# Side-chain replacements in a minibinder for the Wenxinia protease inhibitor Inh

## The starting design

The starting design was a helical minibinder of 77 residues, directed at the protease inhibitor Inh from Wenxinia. The target sequence may represent a single domain of that protein.

Target: MNPLRAALALGLLAGPAAAEDLPWLGNWGGLDCRDPVRLGSAAVSGPSGRCDVAGIVPLGGSGATALRLDCGGAALDVVLLYDRTGDRLWLWDGPGNRRPRILWRCEAE

Starting design: MSAKEKAAEEAFDKFEKMLDEEEKESDDDDKDLIKKFKKDLKKARKQVRDFFRGKKGGDSPQILLLILILGNMFGNQ

Folding the sequences together gives this model.
Amino acid sequence: MNPLRAALALGLLAGPAAAEDLPWLGNWGGLDCRDPVRLGSAAVSGPSGRCDVAGIVPLGGSGATALRLDCGGAALDVVLLYDRTGDRLWLWDGPGNRRPRILWRCEAE
Amino acid sequence: MSAKEKAAEEAFDKFEKMLDEEEKESDDDDKDLIKKFKKDLKKARKQVRDFFRGKKGGDSPQILLLILILGNMFGNQ
Repeated sequence: MNPLRAALALGLLAGPAAAEDLPWLGNWGGLDCRDPVRLGSAAVSGPSGRCDVAGIVPLGGSGATALRLDCGGAALDVVLLYDRTGDRLWLWDGPGNRRPRILWRCEAE
Repeated sequence: MSAKEKAAEEAFDKFEKMLDEEEKESDDDDKDLIKKFKKDLKKARKQVRDFFRGKKGGDSPQILLLILILGNMFGNQ
């Protein structure tokens, strides 16, 4: 009955230095920041609605992360790349899109 | 090689080729960003190979999730 909670405590030991730095969190948009996409650890939201974050796979020190989103029962998979120097986000979202979208951080007003 | 392992390798090949093309069109700062990502992608690719070869414990759920994500994004062409 308690193994699930003990496993969560063990997970904390395994990843505190790696799990705390999610630089892609925040509000992201085009140059005018109309209709920004809000990226959270539990949910992603934007003009098309809200999706739950079903999985997060950090790819290493580059700042790249693979996400699985659950949008009303449909999977939407993306890869994010945080550009620390420019404070920009590169986004590959879904099949057939060969070029990344480049987004800028927007103020949370 | 299993069909699932082959599909994963193809997804990595497509993503790496896509990054190579983006790098060609990028300025020096963006090239450095892409090169750093390509290093991490190669490490991830090795982890996936080790997973299929039975060498890996510990992180199998995350590796399985990565295989599904990349296969979905690049394997449905």

Three binder helices lay against the target's strands and adjoining loops. Helix 1 covered W90, W92 and the loop containing R98–P100. Helix 2 ran from R88 across L81 to the L59–S62 loop, and helix 3 rested on the strands bearing V57, R68 and D77.

All structures and binding changes came from computation, and none was measured in the laboratory. Each design was made from, and compared with, the best one so far, called the template.

## Contacts around the target's tryptophans and D77

The first design combined M18Y and N72P. Binder M18 had packed against target W92 and R98, while N72 had hydrogen-bonded to target D77. The pair was predicted to bind more weakly and was not kept. Y18 touched only R98, and P72 merely grazed target P95. Proline cannot donate the hydrogen bond to D77 and tends to disrupt helices, which made it a plausible cause, although the two effects were not separated.

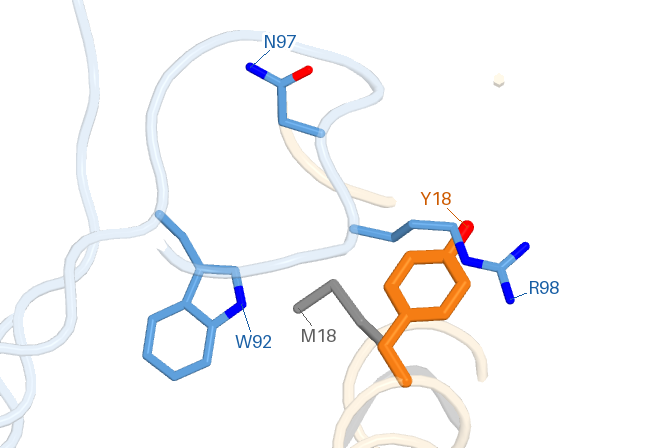
M18Y near target W92, N97 and R98, with the old side chain in gray, the new one in orange and target residues in blue. Dashes in these pictures mark polar contacts in a single prediction; only those that persist from model to model count as bonds in the text.

E22M replaced a helix 1 glutamate that lay against target W90, R99 and P100 and formed a salt bridge with R99. Predicted binding was essentially unchanged, so the template stayed. M22 retained those neighbors and reached W92, while binder E21 took over the salt bridge. The added nonpolar contact and the substitute charge may have offset the loss of the glutamate.

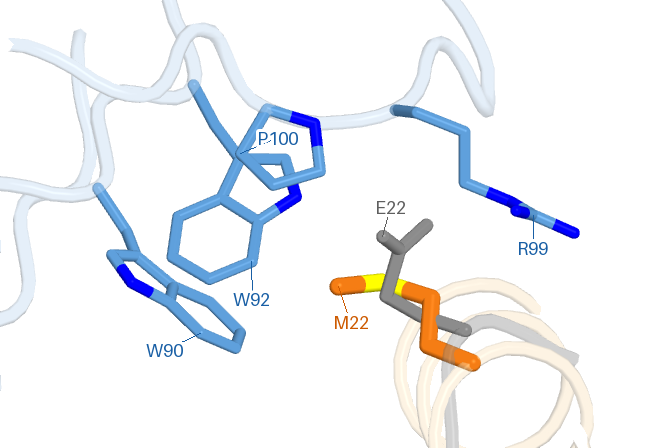
E22M with target W90, W92, R99 and P100.

Two replacements in helix 2, D30I and K36S, came next. Binder D30 had paired with target R88 and touched W90, though it sat near the like charge of D83; K36 had rested on target S62. Together they were computed to be unfavorable and were dropped. S36 still met S62, and I30 packed on D83 and W90, but the salt bridge was gone and binder L33 and I34 lost contact with W90. These losses may have outweighed any relief from charge repulsion.

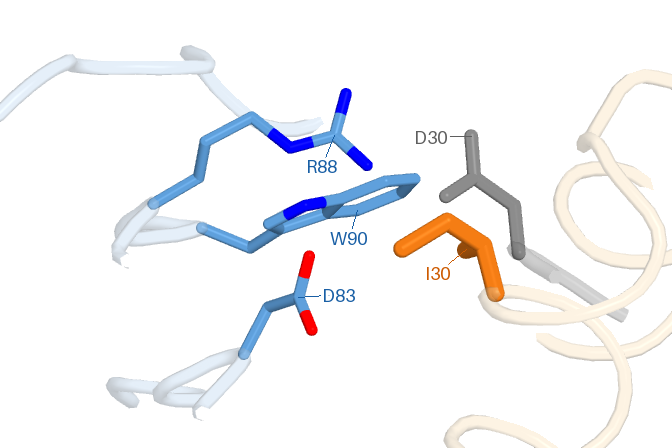
D30I with target D83, R88 and W90.

In helix 3, N72I was paired with M73G. N72 supplied the hydrogen bond to target D77, and M73 spread over D77, V78, V79 and W92. By the model, this design was less likely to bind, and it was set aside. I72 found no stable partner, and G73 only brushed D77. Binder F74 picked up V79 and W92, but Q62, L65 and L66 each lost contacts. Removing a polar anchor and a large nonpolar side chain together probably unsettled the helix.

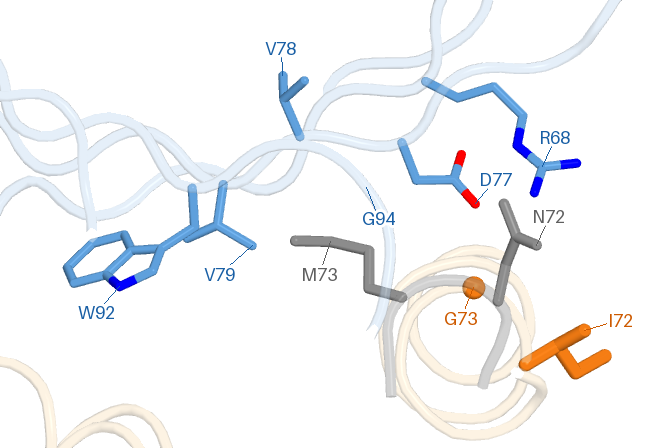
N72I and M73G with target R68, D77, V78, V79, W92 and G94.

## Binder position 18 and the middle of helix 3

M18Q altered only the methionine that packed on target W92 and R98. This design was predicted to bind more tightly and became the template. Q18 hydrogen-bonded to W92 and to the backbone of R98. An amide suits a site offering an indole nitrogen and loop backbone, but this comparison could not show whether the gain came from those bonds or from removing methionine.

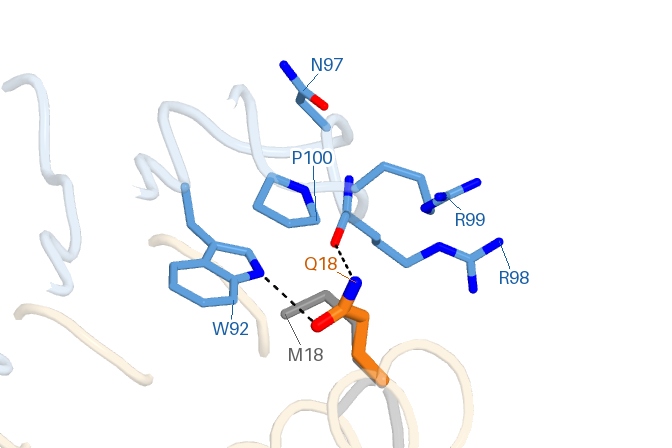
M18Q with target W92, N97, R98, R99 and P100.

The next design carried L68I and I69N. Binder L68 had only skimmed target R68 and D77, whereas I69 had packed against A66, L67, R68 and D77. The combination was predicted to destabilize the complex and was discarded. I68 remained marginal. N69 hydrogen-bonded to the backbone of target L67 and V78 but no longer packed on L67 or R68. Position 69 was the likelier source of the penalty, since a polar group placed there must shed water, a cost that new hydrogen bonds may not repay.

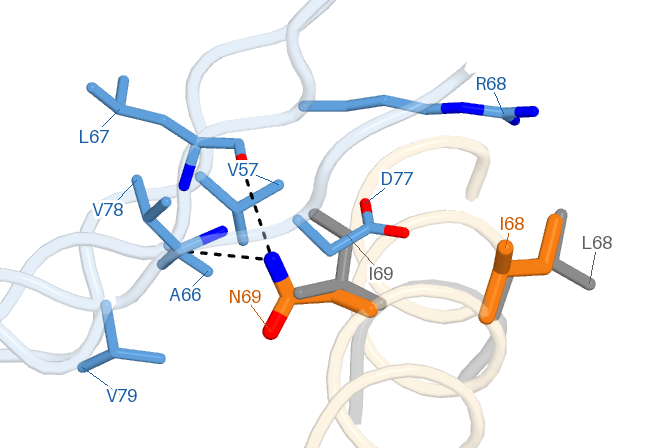
L68I and I69N with target V57, A66, L67, R68, D77, V78 and V79.

Q18Y put an aromatic ring in place of the glutamine bonded to target W92 and the R98 backbone. The model found binding about equally likely, and Q18 was retained. Y18 packed on R98 and made neither hydrogen bond. This tolerance of tyrosine suggested that N72P had been the main liability in the first design.

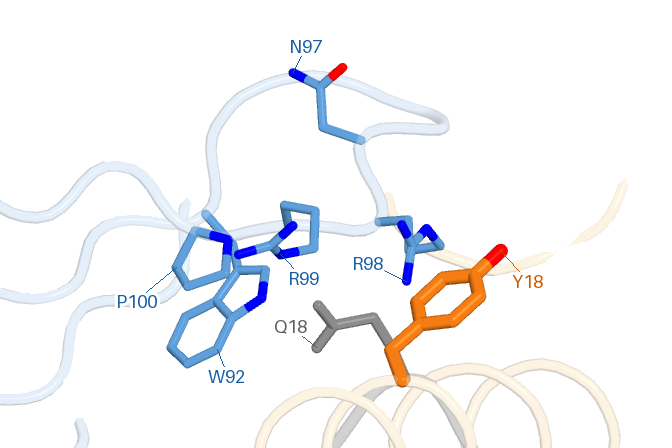
Q18Y with target W92, N97, R98, R99 and P100.

Q18I exchanged the same hydrogen-bonding glutamine for a branched, nonpolar residue. It too was computed to be neutral, leaving the template as it was. I18 simply packed on target R98. The hydrogen bonds therefore seemed dispensable, and the contacts did not explain why glutamine had been preferred over methionine.

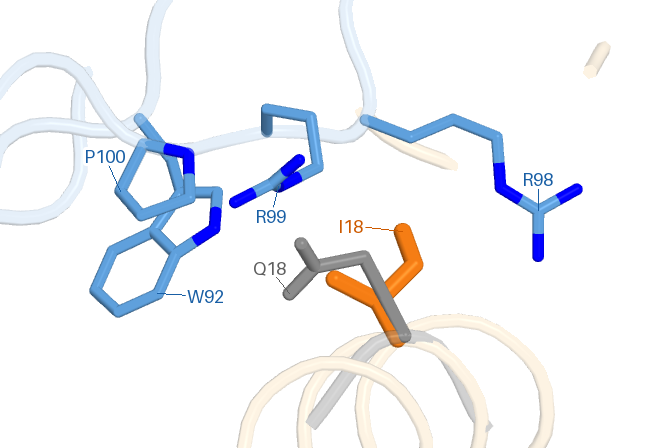
Q18I with target W92, R98, R99 and P100.

## Helix 2 between target R88 and the L59–S62 loop

D30W and F37Y were introduced together. Binder D30 formed the salt bridge to target R88, and F37 sat among target L59, A64, L81 and W92. The design was predicted to bind much more weakly and was rejected. W30 packed on L81, D83, R88 and W90, and binder D27 paired with R88, but Y37 kept only A64 and L81. Other binder contacts with W90, L59 and I56 also disappeared. The added bulk, including a hydroxyl in a nonpolar site, may have displaced the helix, though neither replacement was tested alone.

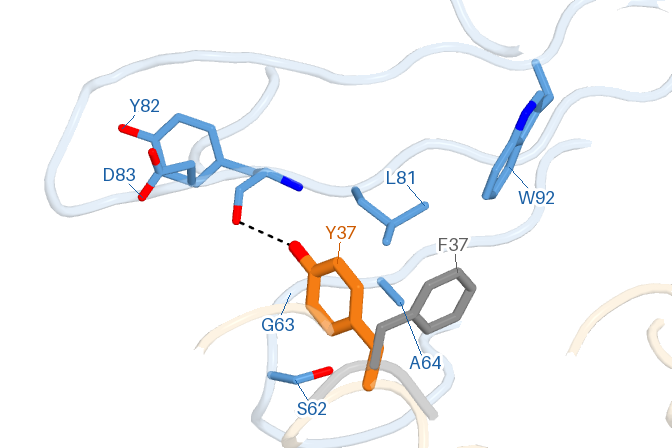
F37Y with target S62, G63, A64, L81, Y82, D83 and W92.

F37E placed a carboxylate where phenylalanine had contacted target L59, A64, L81 and W92. It was computed to be strongly unfavorable and was not carried forward. The model could not place this binder reliably, so no new contacts could be assigned. Burying a charge among nonpolar side chains was the probable cause.

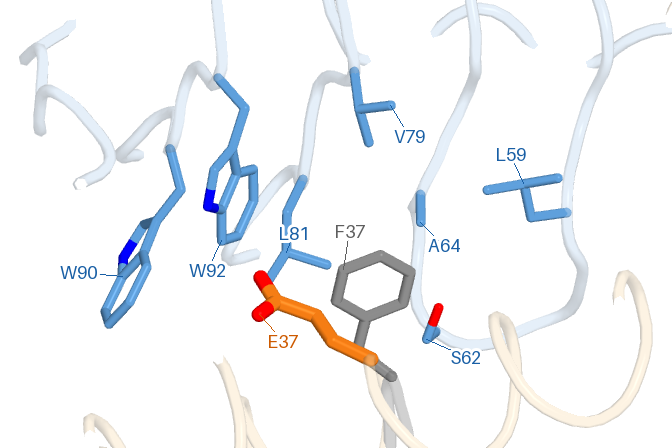
F37E laid onto the template's pose, with target L59, S62, A64, V79, L81, W90 and W92.

D40N changed the binder aspartate that packed on target L59, G60 and S62 and hydrogen-bonded to the G61 and S62 backbone and the S62 side chain. The model rated binding as less likely, so D40 stayed. N40 touched only S62 and made none of these bonds. A carboxylate can accept hydrogen bonds through both oxygens, and the loop's backbone NH groups and serine hydroxyl probably favored it over a neutral amide.

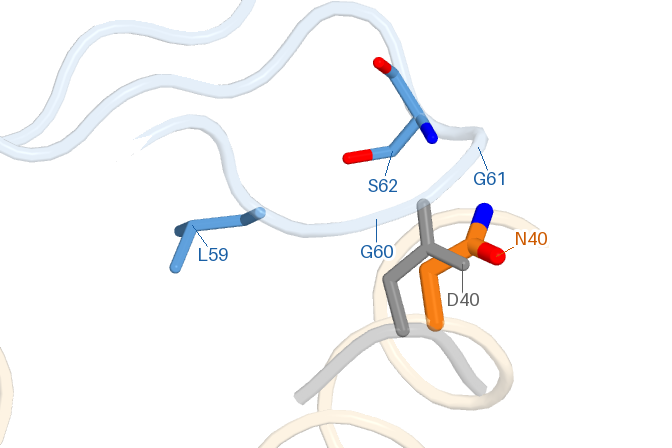
D40N with target L59, G60, G61 and S62.

F37L substituted a smaller aliphatic side chain for the ring that contacted target L59, A64, L81 and W92. The complex was predicted to be about as stable as before, and the template kept F37. L37 lost L59 and A64 but held both L81 and W92. Nonpolar contact with that pair apparently mattered more than aromaticity.

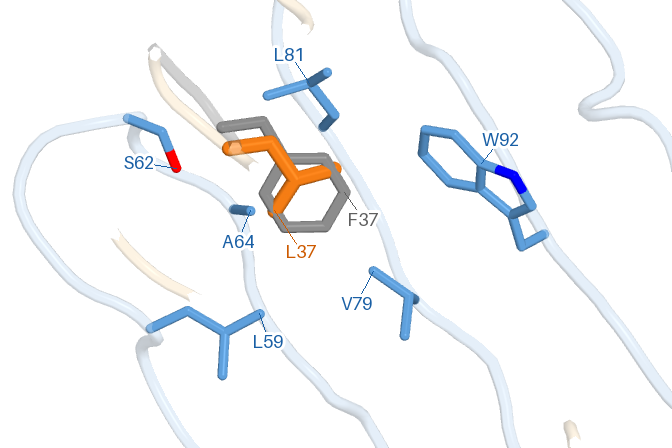
F37L with target L59, S62, A64, V79, L81 and W92.

F37I and D40N then changed both the ring in that nonpolar patch and the aspartate bonded to the target loop. A large destabilization was predicted, and the design was abandoned. I37 touched A64 and L81 but missed L59 and W92, while N40 only packed on G60. The penalty exceeded that of D40N alone, suggesting that isoleucine added to it. Like tyrosine, and unlike leucine, it failed to contact W92.

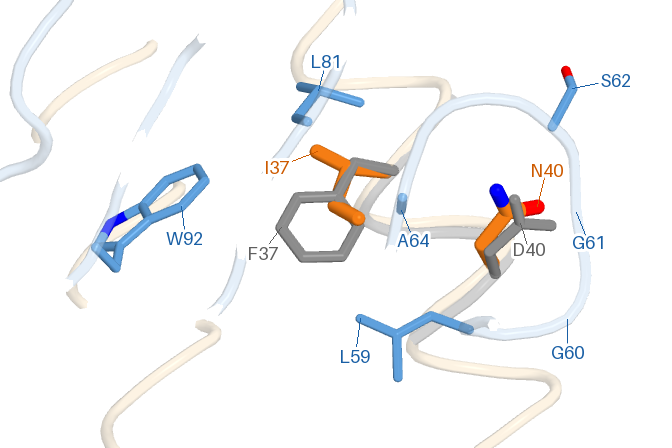
F37I and D40N with target L59, G60, G61, S62, A64, L81 and W92.

## The edges of the interface

E22M was next combined with A44K. In this template, binder E22 paired with target R99 and touched P100, while A44 in helix 2 had no consistent target contact. The pair was computed to be favorable and became the new template. M22 packed on W90, R99 and P100, K44 reached target L59, and binder Q18 gained contact with R99. Both longer nonpolar segments, including the stem of lysine, plausibly extended the packed surface. E22M alone had been neutral, but in a different template, so the gain could not be assigned to A44K.

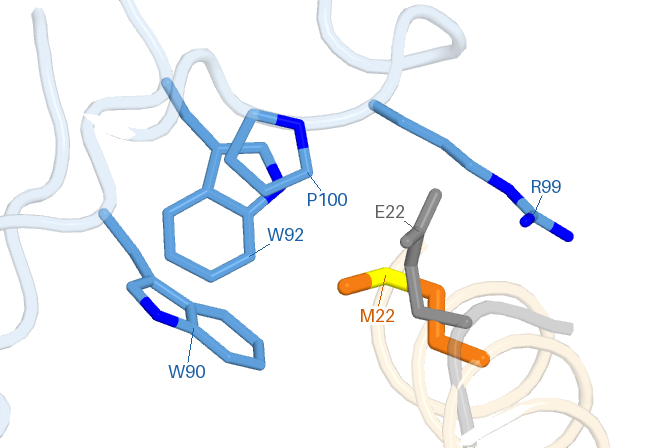
E22M with target W90, W92, R99 and P100.

L68S shortened the helix 3 leucine that made only glancing contact with target R68 and D77. No appreciable change in binding was predicted, and it was not adopted. S68 hydrogen-bonded to target R68, but a bond at the rim competes with water and probably added little.

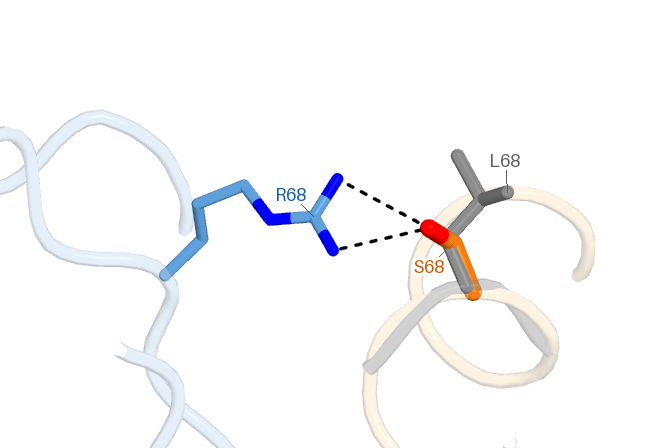
L68S with target R68.

I34L and V48A both lay in helix 2, where I34 packed on target W90 and V48 had no lasting partner. By the model, this design was about as likely to bind as the template, which was retained. L34 still packed on W90, and A48 made no steady contact, so the interface appeared to be preserved.

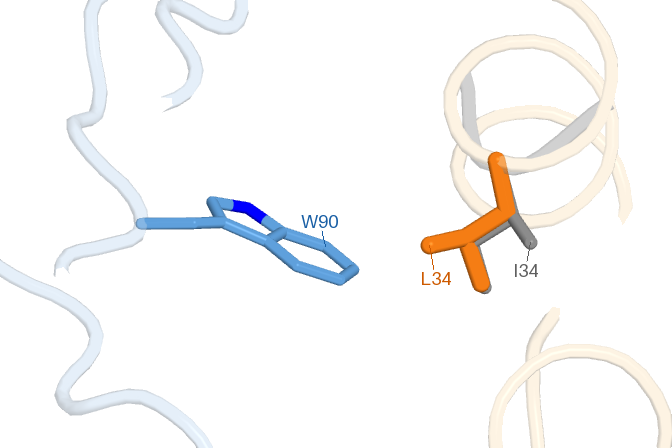
I34L with target W90.

## The final design

The best design overall carried M18Q, E22M and A44K. It was predicted to bind more tightly than the starting design, with a confidently modelled interface. In that model, Q18 hydrogen-bonded to target W92 and the G96 backbone, and binder E25 supplied a salt bridge to R99.

Final design: MSAKEKAAEEAFDKFEKQLDEMEKESDDDDKDLIKKFKKDLKKKRKQVRDFFRGKKGGDSPQILLLILILGNMFGNQ

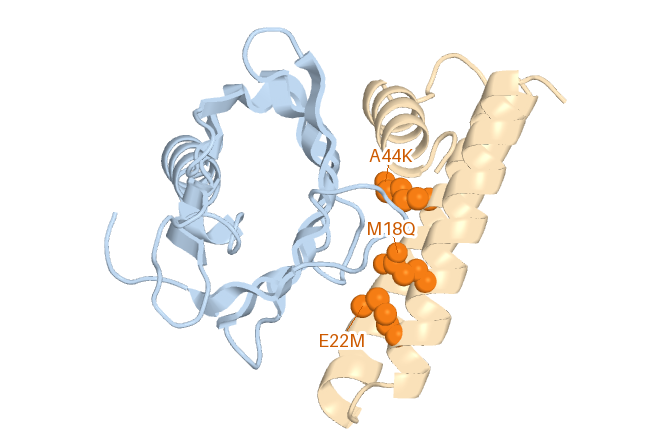
The final complex, with the target in pale blue, the binder in pale orange and side chains that differ from the start as orange spheres.

## What the predictions favored

The clearest preferences lay in helix 2. Binder position 37 favored a nonpolar side chain reaching both target L81 and W92, either phenylalanine or leucine. Glutamate was strongly disfavored there, as were the paired designs containing tyrosine or isoleucine. Position 40 favored aspartate over asparagine against the target's G61–S62 backbone.

Evidence from paired replacements supported keeping binder D30 beside target R88, nonpolar I69 and M73 on the strands, and N72 as a partner for D77. It argued against proline at 72, glycine at 73, a polar residue at 69 and large nonpolar residues at 30.

The edges allowed more choice. Glutamine was favored over methionine at binder position 18, with tyrosine and isoleucine comparable to glutamine, and positions 34, 48 and 68 tolerated modest changes. M22 and K44 were favored as a pair, extending packing onto target W90 and L59. Overall, the predictions favored preserving the nonpolar center and its polar anchors while adding contact at the margins.